A protein surface that mixes charged and nonpolar groups poses a chemical problem: a binder must cover the greasy parts while repaying any polar group for the water it displaces. The target here, a cytochrome c from Cytophagales, offers such a surface, made of helices and neighboring loops. The binder is a nanobody. Nothing here was measured in an experiment; structures and binding effects alike are computational predictions.

Target sequence: MIQKSILWASFMYFFLFSCESLTSEQKAELDRGREVYLTHCVSCHGDKGDGMGGAYPTLIKPEILEAHTARSVTLIKQGSGFEAGMKPIDLTNQEIVEVVNYIQNTWGNKAPFLTEKQIQDIL

Starting nanobody: QVQLVESGGGLVQAGGTLKLSCAASGSTSSIYLMAWYRQAPGKQRELVASIWDDGYIDYADSVKGRFTISKDNAENTLYLRMNSLKPEDTAVYYCKANRIRRPGPNPYWGQGTQVTVSS

The two are predicted to dock like this:
């Protein structure tokens, strides 16, 4: 009398995987972020974010940490501060959110979406 | 709040070495950027070296190969080792820190330490 326990427990879990997918709003935000990237970033960092040797570092990371996000936001808004380094880019905080979310969620990068409030907390 | 206190400045002959320290105290766990700036008389304050919490380090071209920035996370202390000092390195050296998830201002500045390089 062992027939009942094996069949249903296995199949009840079988295929309730929720695929994590982007919402319509997230997809639209990423599209806007891509436009910011193509306008302001691509000439130095490449259309695949892979940079250009030592002068323009890759934007692709195996893991996106909070410190990486803070550095990206700071570099875009304020520049590196070095004469030969990255210059500030005149973007609104919304455009910074959009382009950072794009960078951090394309080319194999993955990170939680930033909010504009989090940009204020960094800057 | 974060407080930054610089030390290790002084008078040294050209070609000499100094090591600056910046002790950070207070809410230090949220610091994501520390840097050394310097200001020579009559000049604007300029960035010398930076260290980010993601491990990225960079230098002004004028100090590359002579200066080394480092951080001791256990002691919350930033260092600048300055080798092959030149009279042009004479300045007040300032420590700077930026925090994430703050209440309070950004950035935080130390009061500075004088470095004088004689010929």
């Amino acid at each position: 009398m062992i027939q009942k326990s094996i069949l249903w427990a296995s199949f009840m879990y079988f295929f309730l995987f929720s695929c994590e997918s982007l919402t319509s709003e997230q997809k639209a935000e990423l599209d806007r972020g891509r436009e910011v990237y193509l306008t302001h970033c691509v000439s130095c960092h490449g259309d695949k974010g892979d940079g250009m040797g030592g002068a323009y570092p890759t934007l692709i990371k195996p893991e996106i940490l909070e410190a990486h996000t803070a550095r990206s936001v700071t570099l875009i808004k304020q520049g590196s501060g070095f004469e030969a380094g990255m210059k500030p880019i005149d973007l609104t905080n919304q455009e910074i959110v959009e382009v950072v979310n794009y960078i951090q969620n394309t080319w194999g990068n993955k990170a939680p979406f930033l909010t504009e409030k989090q940009i204020q907390d960094i800057l | 709040q974060v407080q930054l206190v610089e030390s290790g400045g002084g008078l040294v002959q050209a070609g000499g070495t100094l090591k600056l320290s910046c002790a950070a105290s207070g809410s230090t766990s949220s610091i994501y950027l520390m840097a050394w700036y310097r200001q020579a008389p009559g000049k604007q304050r300029e960035l010398v070296a930076s260290i980010w919490d993601d491990g990225y380090i960079d230098y002004a071209d004028s100090v590359k190969g002579r200066f080394t920035i480092s951080k001791d996370n256990a002691e919350n202390t930033l260092y600048l080792r300055m080798n092959s000092l030149k009279p042009e390195d004479t300045a007040v050296y300032y420590c700077k820190a930026n925090r994430i998830r703050r209440p309070g201002p950004n950035p935080y500045w130390g009061q500075g330490t004088q470095v004088t390089v004689s010929s």

Residues are numbered sequentially along each chain, not by an antibody scheme. In the starting model, the binder's CDR1 loop places Y32 against target A70, with hydrogen bonds to T74 and the I122 backbone. CDR2 covers target A67, H68, R71 and T74, and with nearby framework residues also meets F82. CDR3 reaches target E66 and the chain's end, Q120 to L123. Each step modifies the parent sequence, meaning the best design so far.

The short version for D53L+Y56I+I100R: far worse predicted binding. In the parent, binder D53 rests on target A67, Y56 on R71, and I100 on E66 and I122. The variant has no reliable docked structure. Arginine puts a charge where a hydrocarbon sat, which may be costly, but the three swaps cannot be judged separately.

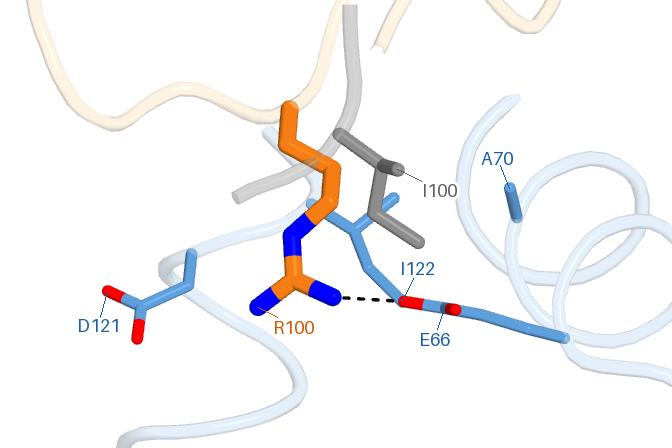
I100R beside target E66, A70, D121 and I122, with the old side chain gray, the new one orange and target residues blue. In every panel, a dashed line is a polar contact in that particular model; the discussion ignores those that don't recur across predictions.

The S50P variant is predicted to bind about as well as the parent sequence. Proline at this CDR2 position lies against target F82, as serine does, suggesting that the contact needs no hydroxyl. Elsewhere, binder Y32 gains packing on target I122, while R102 loses its hydrogen bond to the L123 backbone. The parent stays.

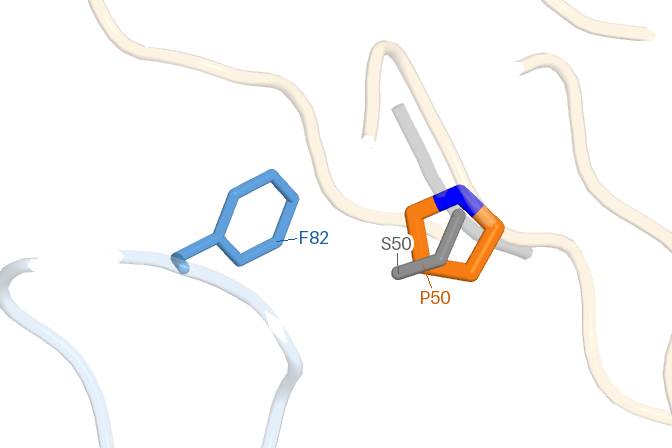
S50P beside target F82.

I100V renders the binder less potent in the prediction. Isoleucine in CDR3 reaches target E66 and I122, whereas valine, one carbon shorter, only grazes D121. Both side chains are nonpolar, so the loss probably reflects reach. The swap is dropped.

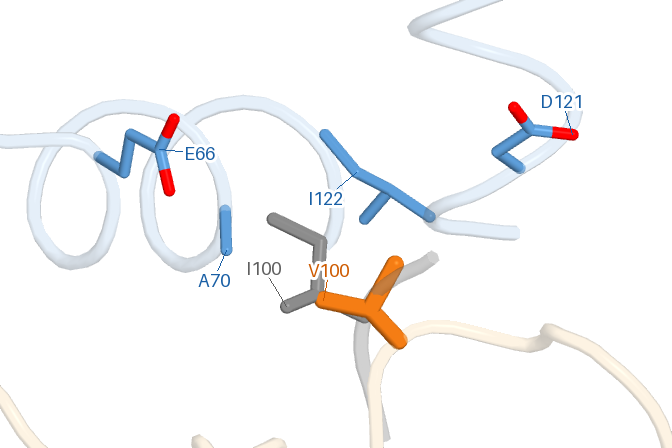
I100V with target E66, A70, D121 and I122.

For S50F+D58I+Y59M, the prediction is far worse binding. Binder S50 and D58 originally lie on target F82, which Y59 brushes. The variant docks differently, with F50 on T74, I58 on T74 and L75, and M59 just reaching G81. The added bulk at position 50 may not fit against F82, although any of these CDR2 swaps could contribute. None is kept.

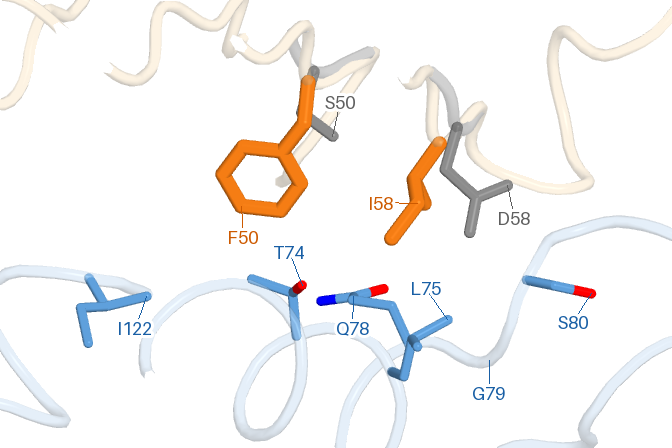
D58I and S50F near target T74, L75 and S80, with the old binder laid onto the new pose.

The Y32D+R101I+R102K variant is modelled as a far worse binder than the parent. It gives up the binder's aromatic ring on target A70, the R101 salt bridge to E66, and the arginine at 102 that hydrogen-bonds to the backbone of Q120 and L123. No dependable pose emerges, so the responsibility cannot be apportioned, and the parent stands.

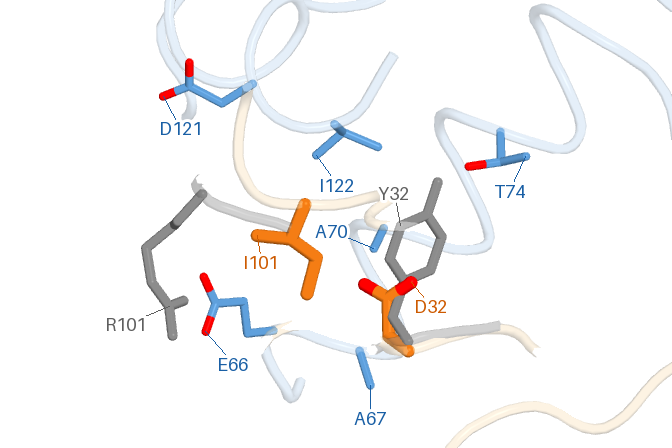
R101I and Y32D near target E66, A70, T74 and I122, with the variant laid onto the earlier design's pose.

D54V+Y56V+I100Y makes the binder more potent, by prediction. In CDR2, V54 keeps contact with target A67 and H68 but gives up the aspartate's salt bridge to R71, against which V56 still packs. In CDR3, Y100 lies on A70 and I122, where isoleucine lay on E66 and I122.

Binder Y32 and R101 also gain packing on target I122 and D121, respectively, while the Y32 bond to T74 and the contacts of S50 and D53 lapse. Better nonpolar coverage plausibly outweighs the lost salt bridge, though no single swap can claim the gain. This variant becomes the parent.

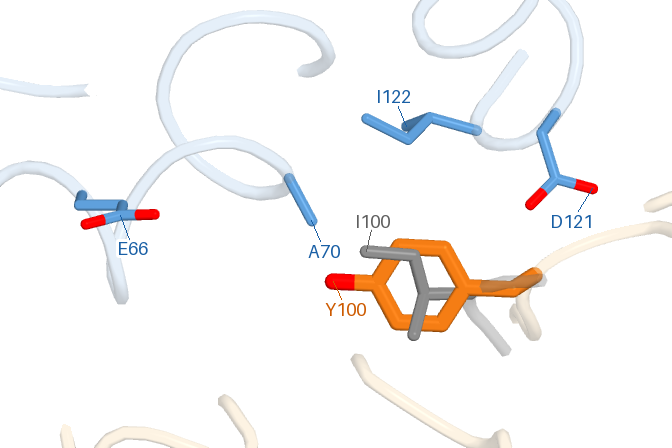
I100Y with target E66, A70, D121 and I122.

In brief, for P107L: likely no change in computed binding. Neither proline nor leucine at this CDR3 position makes lasting contact with the target. A salt bridge appears between binder D58 and target R71 without evident benefit, and the swap is set aside.

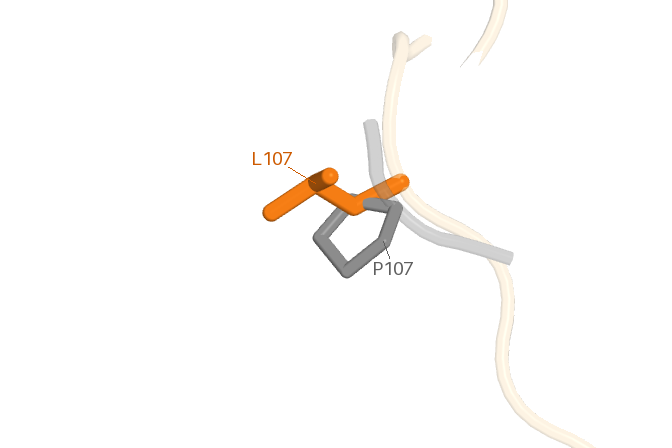
P107L, with no target residue close enough to be drawn.

The Y32F+N106G variant is expected to bind about as well as the parent. Binder F32 preserves the ring's packing on target A70 and I122. The hydrogen bonds from Y32 and from N106, in CDR3, to the I122 backbone disappear, and the D58 bridge to target R71 appears again. Those bonds may be worth little more than bonds to water. The parent is retained.

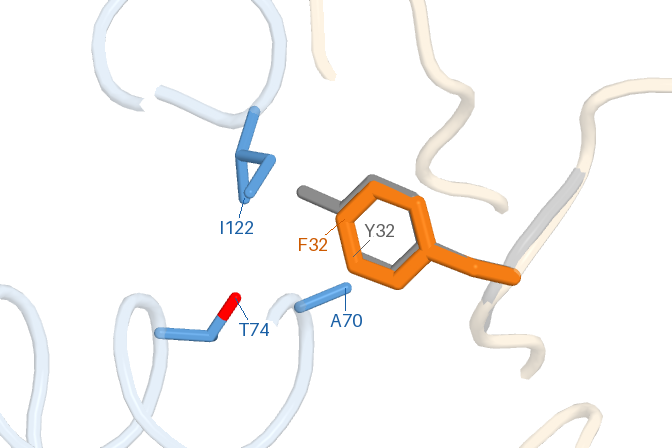
Y32F with target A70, T74 and I122.

V54T lowers the binder's predicted potency. Threonine has nearly the shape of valine but replaces a methyl with a hydroxyl. It keeps contact with target H68 and loses A67, which suggests that the alanine's methyl group favors a nonpolar neighbor. The bridge from binder D58 to target R71 forms here too, without making up the loss. Valine stays.

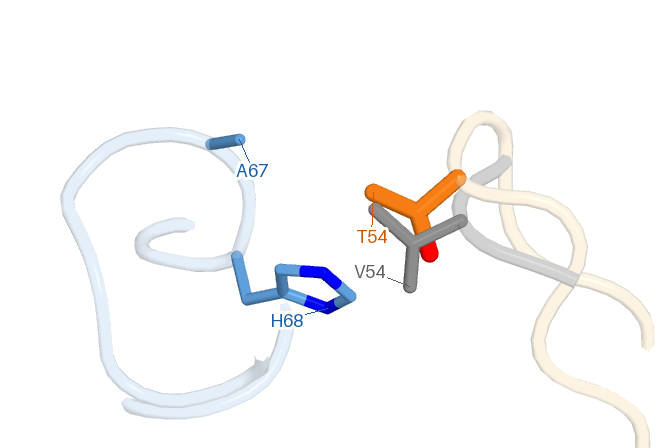
V54T beside target A67 and H68.

The short version for D53L: better predicted binding. The parent's aspartate in CDR2 has no stable partner, whereas leucine packs on target A67, presumably covering it without the cost of dehydrating a charge. Binder Y32 regains its bond to target T74, S50 returns to F82, and W52 reaches L75, although Y100 leaves I122 and R101 leaves D121. The swap joins the parent sequence. It also belonged to the first step, a reminder that a combination's result need not describe each member.

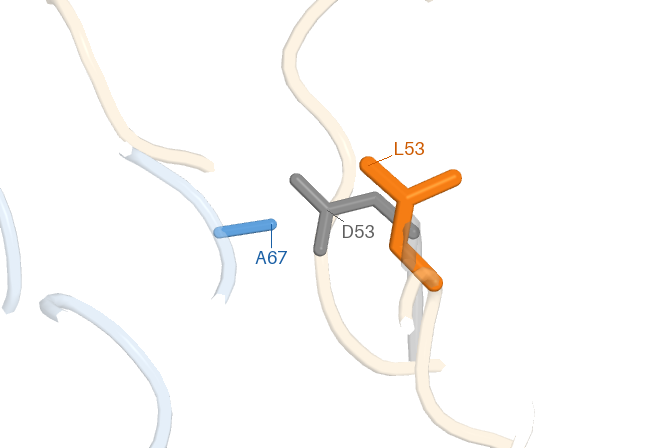
D53L beside target A67.

The S30G+I57T+N98R variant is computed to be about as good a binder as the parent. Positions 30 in CDR1 and 57 in CDR2 have no lasting target contact before or after. In CDR3, R98 adds a hydrogen bond to the backbone of target L123, while Y100 trades A67 for I122. These changes bring no net gain, and none is carried forward.

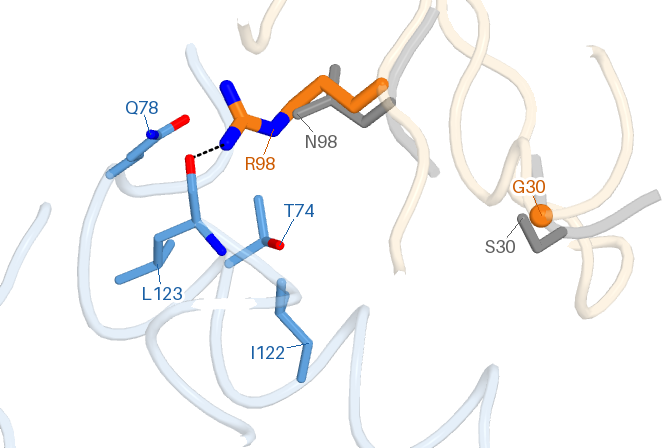
N98R and S30G, with target T74, Q78, I122 and L123.

Y32L+V56R renders the binder far less potent in the model. Leucine removes the binder's ring on target A70 and I122, along with its hydrogen bonds. Arginine replaces a valine that rests on target R71, and so could bring like charges together. Either might be disruptive, but without a credible pose both explanations remain conjecture. The parent is unchanged.

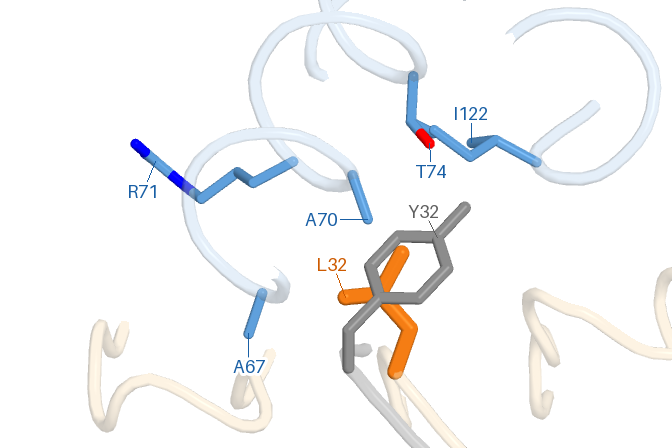
Y32L with target A67, A70, R71, T74 and I122.

For Y32W+Y100T, much weaker binding is predicted. Binder W32 covers target A70, T74 and I122 but lacks the tyrosine's hydrogen bonds. T100 only skims A70 and D121, whereas Y100 in this parent packs on E66 and A67. The lost reach echoes I100V, though tryptophan may share the blame. Both swaps are discarded.

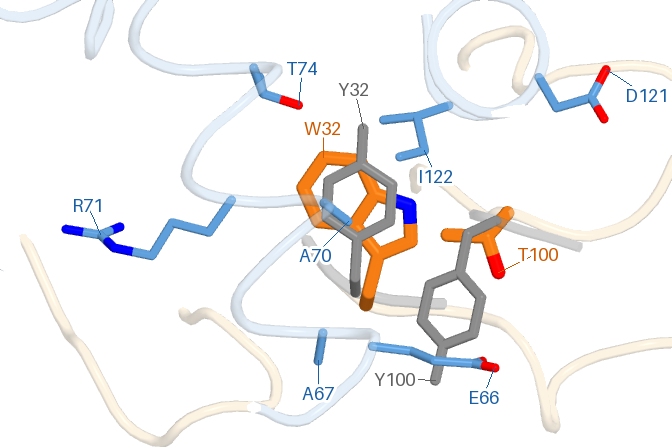
Y32W and Y100T with target E66, A67, A70, T74, D121 and I122.

The L33Q variant is predicted to be a far worse binder than the parent. Neither side chain at this CDR1 position holds a target contact, and the loss of binder Y100's packing on target A67 hardly explains so large a drop. Leucine may support the binding loops from within, and it is retained.

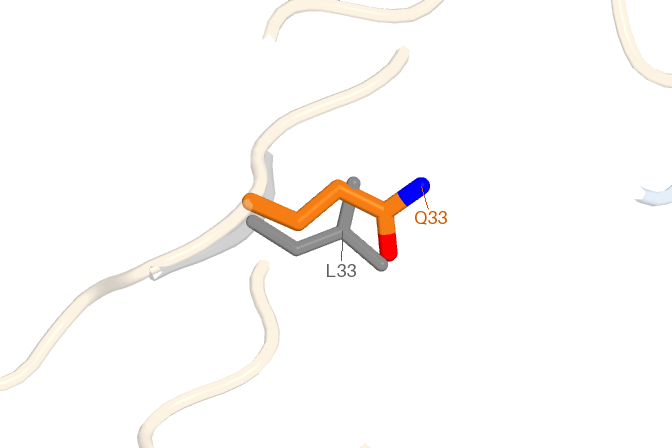
L33Q, with no target residue near enough to be drawn.

Y32F+N106G, now made in the parent carrying L53, leaves predicted potency about the same. Binder F32 again packs on target A70 and I122, while G106 only brushes L123. This time the bond to target T74 is lost as well as those to the I122 backbone, strengthening the inference that the ring matters more than its hydroxyl. The parent stays.

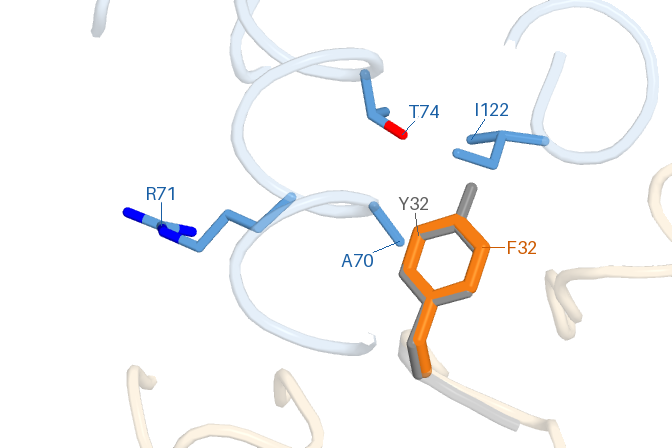
Y32F with target A70, R71, T74 and I122.

In short, for N98T+P107L: better binding is expected. Neither CDR3 position steadily touches the target, before or after, yet their neighbors change partners. Binder Y100 moves from target A67 to I122. R101 gives up its salt bridge to E66 and settles on D121, with a hydrogen bond between their backbones. The swaps may therefore act by reshaping the loop. P107L alone was neutral in an earlier parent, but N98T is never tested alone, so the credit stays with the pair, and both are kept.

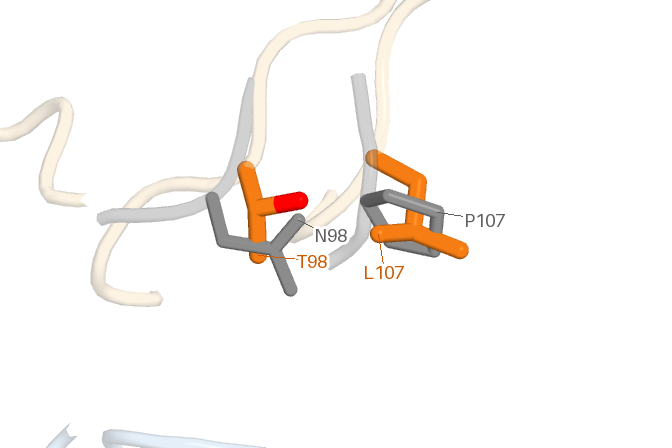
N98T and P107L, with no target residue close enough to be drawn.

The resulting design is the best overall, carrying D53L+D54V+Y56V+N98T+I100Y+P107L. Its interface is modelled with confidence, and it is predicted to bind far better than the starting nanobody.

Final sequence: QVQLVESGGGLVQAGGTLKLSCAASGSTSSIYLMAWYRQAPGKQRELVASIWLVGVIDYADSVKGRFTISKDNAENTLYLRMNSLKPEDTAVYYCKATRYRRPGPNLYWGQGTQVTVSS

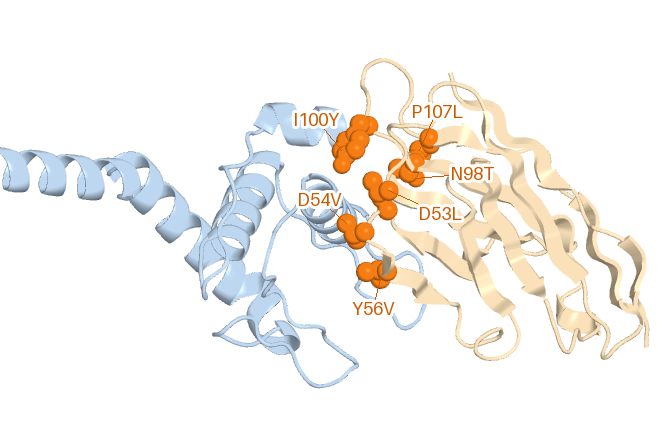
The whole final complex, with the target pale blue, the binder pale orange and the side chains that differ from the start as orange spheres.

Against this target, the predictions favor nonpolar coverage of the helical surface. Binder positions 53 and 54 suit leucine and valine, covering target A67 and H68, with W52 on R71 and T74 and V56 on R71. Position 32 suits tyrosine or phenylalanine over A70 and I122. Position 100 appears to need a large, uncharged side chain, such as the tyrosine that spans E66, A70, D121 and I122.

Around this center, binder L47, D58, A60 and a small residue at 50 meet target F82. R101 holds D121 and L123, and R102 forms salt bridges with E66 and D121, though neither arginine is tested alone. Away from the interface, the predictions favor keeping L33 and pairing T98 with L107.

They argue against shortening position 100 or making 33 or 54 polar. Less certainly, since the swaps come in combinations, they discourage bulk at 50, arginine at 56 or 100, and loss of the ring at 32. An added hydrogen bond or salt bridge is, by itself, no assurance of better predicted binding.